# Antibody recognition of a DUF551 domain-containing protein

The target is a DUF551 domain-containing protein from Hallerella succinigenes: MKHETRNIADLSRIPTCSEFARLKQELESLRAKLPKWHRCDEPDDDGFVDLPPESGCYFAQYETTWADGVTKSYCDSLEFDEDACDWPQLTNHCRVIQWCENPTPPEE

The starting Fv, with heavy chain (HC) and light chain (LC) each numbered sequentially, is: VH: QVQLQQSGPELVRPGVSVKISCKGSGYNILYLGMHWVKQSHAESLEWIGVINFYNGTANYNQKFKDKATMTVDISSSTAYLELARLTSEDSAIYYCARLDRKTRGMAYWGQGTLVTVSS VL: DIVMTQTPKFLLVSAGDKVTITCKASQSVDDKLTWYQQKPGQSPKLLIYYASNRNTGVPDRFTGSGYGTDFTFTISTVQAEDLAVYFCQQRKTLPRTFGGGTKVEIK

Predicted starting complex, target first:
């Protein structure tokens, strides 16, 4: 009767300290490539929240409060207008919670 | 255009409270702080504090912490400054102001609200 | 609190004169110093930000300089419309604090 010896050996092997350090370094390198989300609910000393510095398109999480008082969250690519300090696609019963830079499209 | 419109002048007796309003337009007030400044005379400007509309958080100048209360009403785009237990030392012009995002200077000012405390 | 000591308190000058105003901070504010102009009966107007940068629409005759604790504001050739009180303000630490103001009058 053939046992899955390769799977058992893989499960029983404890990584070396150098293997853990390498995996941790690689994980941190991959995390640095992820887009950074900027929250709009953490004002600075001057009462500014972290809005996009320039007009453009950004990924945003926003919430909408409906007529029944229920608040729901959505994600979309939204335009930001730096002069109005606003997201012109959103109605005035919405507010942006956080946003990030659009990822650079892969080559090709 | 960014505009800050303040409520009209107040003439009050000592010991009462007054509540000044400042309505912002031309931008989404939700994302920016509103500052308050006291001018007792032509050569005296004092920073009272700043309030953020998104969550109502505020930073007060400790000199004014027991005197002034800042609040906001998001639905009307209006910030409020309440001054308690008024004395003659509270007689002043009170301004609301908004910083410019790039320069971080107070580039937008309300017209001012004169508060006169007299017996 | 950072104390902003502004001098002089008063200047009476002729049109065309050079005006120099100084602000000294009680501790370093780096370059986080702004200058305002307030004409009679008007709200303050932002002139200079980050110690030396002119705000949009501010004439070239207005200049600022300095870093740390010692700051200078200059009007190279003062004009009649420059009659105002001028204030510095530091933005390094809370609370934000203003200088005591300089009243400039044109004879």
């Amino acid at each position: 009767m053939k046992h899955e010896t390769r799977n058992i050996a893989d499960l029983s092997r404890i990584p070396t300290c150098s293997e853990f350090a390498r995996l941790k370094q690689e994980l941190e390198s991959l995390r640095a490539k992820l887009p950074k989300w900027h929250r709009c609910d953490e004002p600075d000393d001057d009462g500014f929240v972290d809005l996009p510095p320039e007009s453009g398109c950004y990924f945003a999480q926003y919430e909408t409060t409906w007529a029944d008082g229920v608040t729901k969250s959505y994600c979309d690519s939204l335009e930001f207008d730096e002069d109005a300090c606003d997201w012109p696609q959103l109605t005035n019963h919405c507010r942006v919670i956080q946003w990030c830079e659009n990822p650079t499209p892969p080559e090709e | 255009q960014v505009q800050l419109q303040q409520s009209g002048p107040e003439l009050v007796r000592p010991g009462v409270s007054v509540k000044i309003s400042c309505k912002g337009s031309g931008y989404n007030i939700l994302y920016l702080g509103m500052h308050w400044v006291k001018q007792s005379h032509a050569e005296s400007l004092e920073w009272i504090g700043v309030i953020n509309f998104y969550n109502g958080t505020a930073n007060y100048n400790q000199k004014f912490k027991d005197k002034a209360t800042m609040t906001v009403d998001i639905s009307s785009s209006t910030a409020y400054l309440e001054l308690a237990r008024l004395t003659s030392e509270d007689s002043a012009i009170y301004y609301c102001a908004r910083l410019d995002r790039k320069t971080r200077g107070m580039a937008y000012w309300g017209q001012g609200t004169l508060v006169t405390v007299s017996s | 609190d950072i104390v902003m000591t502004q001098t002089p308190k008063f200047l009476l000058v002729s049109a065309g004169d050079k005006v120099t105003i100084t602000c000294k901070a009680s501790q370093s504010v780096d370059d986080k110093l702004t200058w305002y102009q307030q004409k009679p009966g008007q709200s303050p107007k932002l002139l200079i930000y980050y110690a030396s940068n002119r705000n949009t629409g501010v004439p070239d005759r207005f200049t600022g300089s300095g870093y740390g604790t010692d700051f200078t504001f200059t009007i190279s050739t003062v004009q009649a419309e420059d009659l105002a009180v001028y204030f510095c303000q530091q933005r390094k630490t809370l609370p934000r604090t203003f200088g005591g103001g300089t009243k400039v009058e044109i004879k």

Every structure and binding outcome described here is computed, not measured.

1. The variant containing HC G33K and Y54D is predicted to bind far more loosely than the starting design, which remains the template for further substitutions. In the template, HC G33 in CDR-H1 forms a backbone hydrogen bond with target G47, and HC Y54 in CDR-H2 lies against target C40, D41, R95 and V96. The variant has no reliable pose. Lysine may crowd the close backbone approach, while aspartate removes a broad aromatic surface.

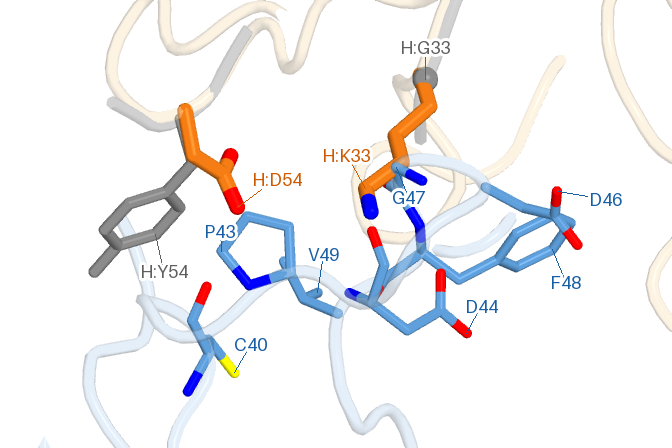
HC G33K and Y54D overlaid on the template's pose near target C40 and G47, with old side chains gray, new ones orange and target residues blue. Dashes in these pictures mark polar contacts in a single prediction; the text goes by what most predictions agree on, which may be fewer bonds.

2. With HC N59Y and R104G, the predicted hold on the target loosens. HC N59 gives up a hydrogen bond to the target D45 backbone, and tyrosine only grazes target P43 and D44. In CDR-H3, glycine cannot replace the arginine's salt bridges to target D44 and D46. Both losses plausibly weaken recognition of this acidic loop, and the template stands.

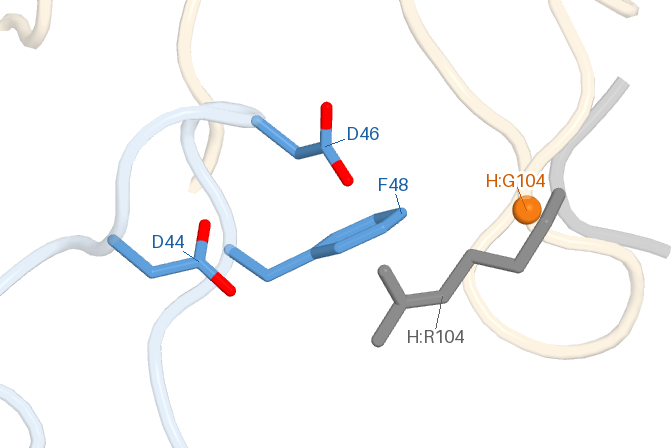
HC R104G beside target D44, D46 and F48.

3. If the binder carries HC N52F, it is expected to bind more strongly. This CDR-H2 asparagine touches target P43 and hydrogen-bonds to the target G47 backbone. Phenylalanine forfeits that bond but spans target D41, P43 and V49, suggesting that covering the proline and valine is worth more. The variant becomes the template.

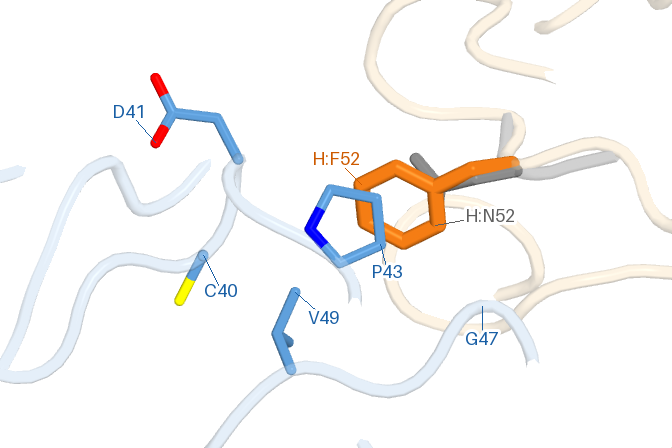
HC N52F among target D41, P43, G47 and V49.

4. The variant containing HC Y27F and L30Y, both in CDR-H1, binds much more loosely in the prediction. Phenylalanine barely reaches target A84, on which HC Y27 rests, while the new tyrosine retains leucine's contact with target R95. HC Y54 also loses its packing on target C40 and its backbone hydrogen bond to target R95, so the bulkier residue 30 may disturb CDR-H2. Neither substitution is kept.

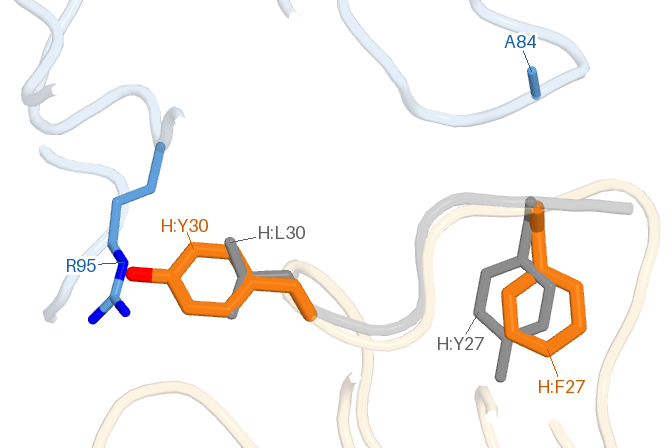
HC Y27F and L30Y with target A84 and R95.

5. When HC L30Q and H35N are present, the modelled hold weakens. Glutamine only brushes target C94 and R95, where leucine packs against the arginine. The shorter asparagine loses the histidine's packing and hydrogen bond to target D46. Either loss could explain the result, and the template is retained.

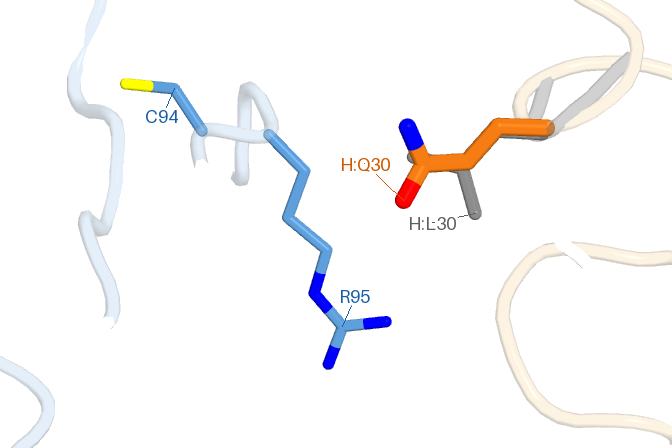
HC L30Q next to target C94 and R95.

6. With HC Y27R and R98E, the binder is expected to bind about as strongly as before. Arginine takes over the tyrosine's contact with target A84 and adds C85, so a ring appears dispensable here. HC residue 98 makes no persistent target contact with either charge. The template is unchanged.

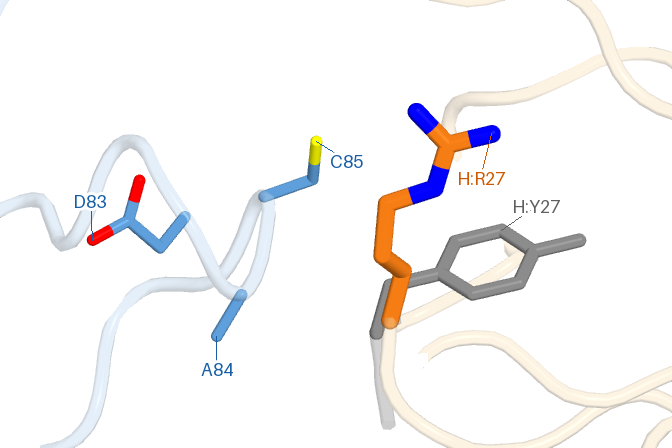
HC Y27R alongside target D83, A84 and C85.

7. The variant containing HC I29T and L32F is predicted to bind more tightly. HC residue 29 has no lasting target contact before or after. At HC 32, leucine meets target F48 and C85, whereas phenylalanine meets L51 and C85. The ring may fill this hydrophobic patch better, although an indirect effect of threonine cannot be excluded. Both substitutions enter the template.

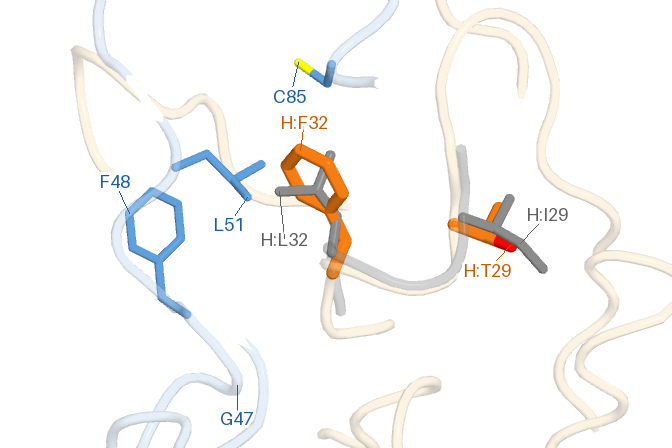
HC I29T and L32F near target F48, L51 and C85.

8. Once HC N55Y and T57M are introduced in CDR-H2, the computed hold loosens. Tyrosine packs against and hydrogen-bonds to target D41, replacing asparagine's bond to that residue's backbone. Methionine settles on target P43, which threonine only skims. These contacts do not explain the decline, and the pair is discarded.

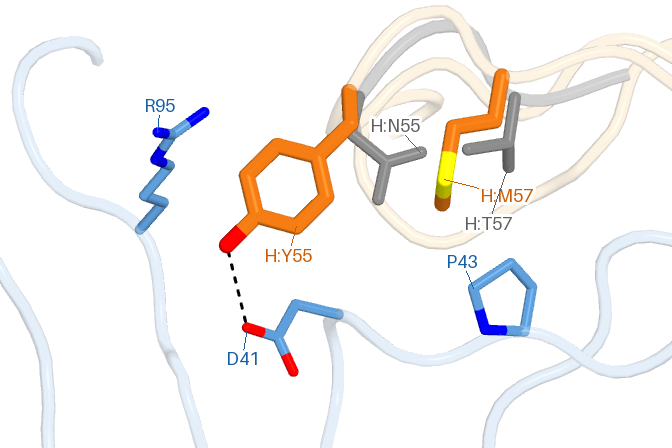
HC N55Y and T57M with target D41, P43 and R95.

9. If the binder carries HC F52W, it is expected to bind far less strongly. Phenylalanine touches target D41, P43, G47 and V49, but tryptophan retains only P43. HC V50 also parts from target D46, and HC N55 loses its bond to target D41. The site seems to fit a single ring but not the larger indole, so phenylalanine stays.

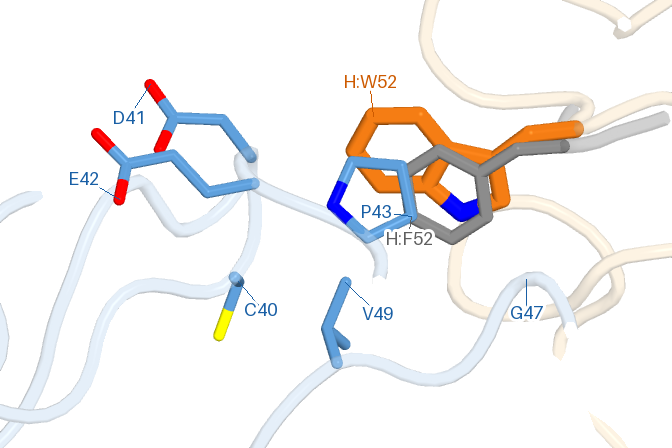
HC F52W beside target D41, P43, G47 and V49.

10. The variant containing HC Y54F and LC L94G binds more tightly in the prediction. Phenylalanine keeps the contacts with target C40, D41 and R95, but exchanges tyrosine's packing and hydrogen bond at V96 for packing on I97. Glycine removes a CDR-L3 contact with target D45. Around target D46, HC R104 gains a salt bridge and LC R91 loses one. The hydroxyl appears unnecessary, but the gain cannot be assigned to either substitution, and both join the template.

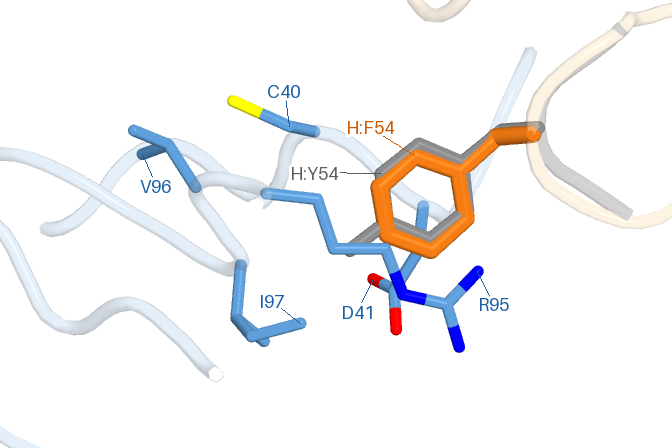
HC Y54F among target C40, D41, R95, V96 and I97.

11. With HC F54D, the predicted hold loosens sharply. Aspartate forms a salt bridge with target R95 but abandons the ring's contacts with C40, D41 and I97. One ion pair apparently cannot replace that packing, and the same aspartate may have contributed to the loss in variant 1. The template keeps phenylalanine.

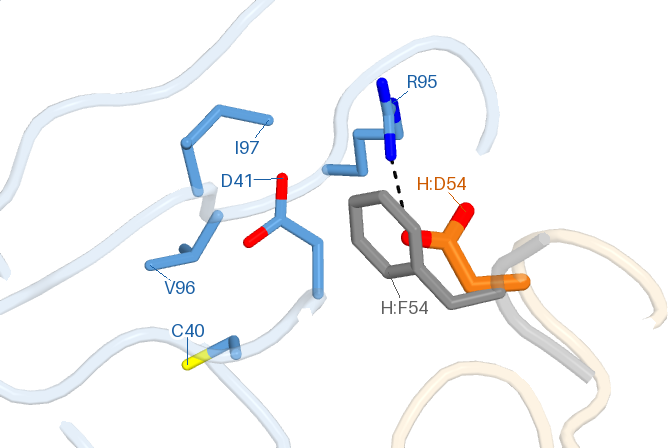
HC F54D with target C40, D41, R95 and I97.

12. If the binder carries HC H35K and LC R96K, it is expected to bind roughly as strongly. HC K35 replaces histidine's hydrogen bond to the target D46 backbone with a salt bridge to the same residue. At LC 96, the salt bridge moves from target D46 to D45. The acidic loop seems to accept different arrangements of positive charge, and the template stands.

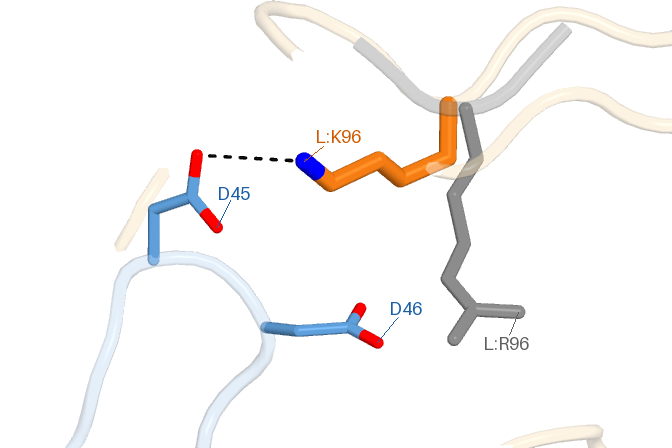
LC R96K beside target D45 and D46.

13. The variant containing HC Y31D and G33I is predicted to bind far more loosely. In the template, HC Y31 nestles among target C40, L51, W87 and V96 and hydrogen-bonds to the V96 backbone. Aspartate is poorly suited to these hydrophobic surroundings, and branched isoleucine may obstruct the approach to target G47. No dependable pose emerges, and neither substitution is kept.

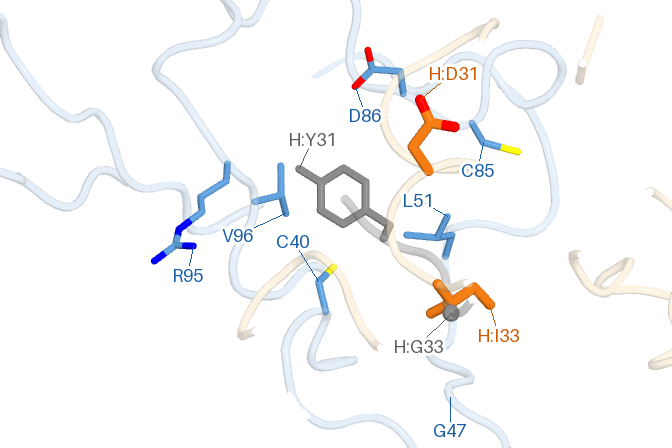
HC Y31D and G33I overlaid on the template's pose near target C40, G47, L51 and V96.

14. When HC N28D and R104M are present, the modelled hold weakens greatly. No convincing pose is found. HC N28 hydrogen-bonds to target A84 and D86 in the template, and aspartate could repel the latter. Methionine cannot form the arginine's salt bridges to target D44 and D46. Both substitutions make the binder more negative opposite acidic residues, and both are dropped.

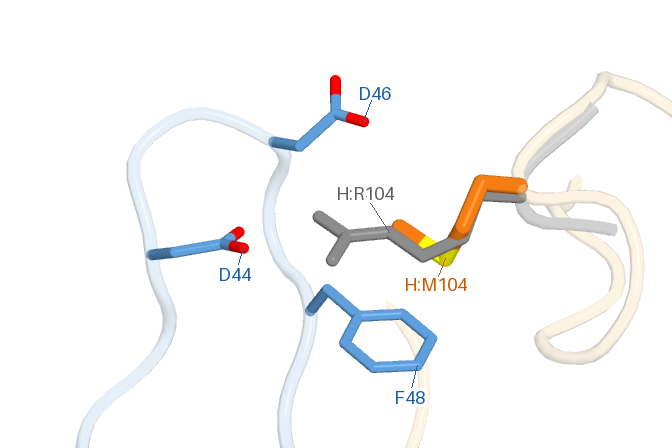
HC R104M overlaid on the template's pose beside target D44, D46 and F48.

15. With HC G33P and T57S, the binder is expected to bind much less strongly. Proline touches target G47 but has no backbone NH to donate, and glycine's hydrogen bond disappears. Serine loses the contact that threonine now makes with target P43. HC Y31 also parts from target V96, and HC H35 from target D46, suggesting a displaced CDR-H1. The template is retained.

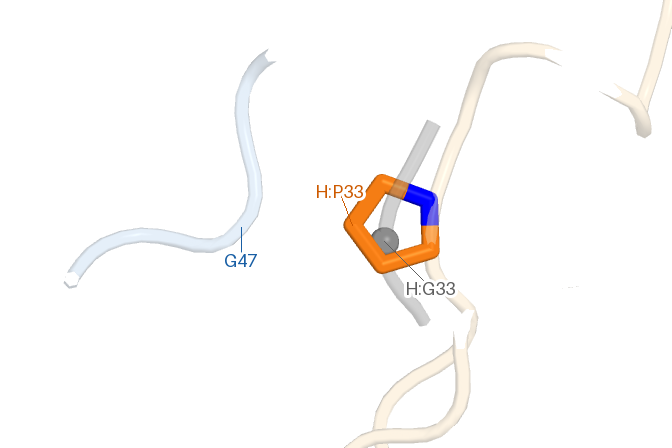
HC G33P against target G47.

The best design is variant 10, carrying HC I29T, L32F, N52F and Y54F with LC L94G. Its interface is modelled with confidence, and it is predicted to bind far more tightly than the starting Fv.

Its sequence is: VH: QVQLQQSGPELVRPGVSVKISCKGSGYNTLYFGMHWVKQSHAESLEWIGVIFFFNGTANYNQKFKDKATMTVDISSSTAYLELARLTSEDSAIYYCARLDRKTRGMAYWGQGTLVTVSS VL: DIVMTQTPKFLLVSAGDKVTITCKASQSVDDKLTWYQQKPGQSPKLLIYYASNRNTGVPDRFTGSGYGTDFTFTISTVQAEDLAVYFCQQRKTGPRTFGGGTKVEIK

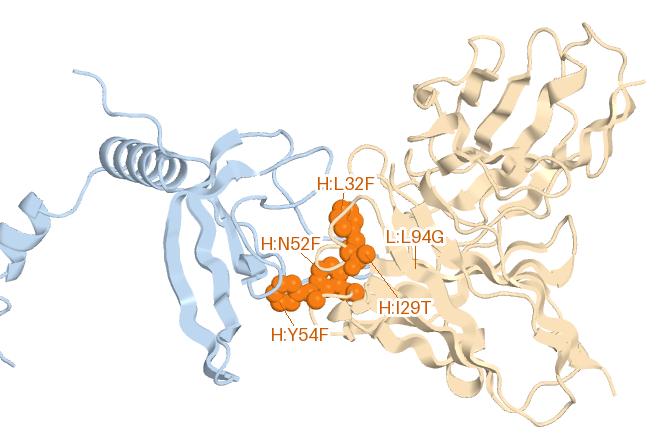
The final complex, with the target pale blue, the binder pale orange and substituted side chains as orange spheres.

The predictions favor an aromatic heavy-chain surface beside a set of positive charges. Phenylalanine suits HC 52, over target P43 and V49, and HC 54, against target C40, R95 and I97. HC Y31 and F32 cover the hydrophobic patch around target L51, while HC R101 hydrogen-bonds to the target L51 and P52 backbone. HC R104, HC H35 and LC R96 engage the acidic target loop from D44 to D46, with paired lysines tolerated at the latter two positions.

The models also favor keeping HC N28 opposite target D86, HC L30 against target R95 and HC G33 against target G47. Every variant replacing one of these, or HC R104, fares worse, although each carries a second substitution. The clearest choices to avoid, because they are tested alone, are tryptophan at HC 52 and aspartate at HC 54.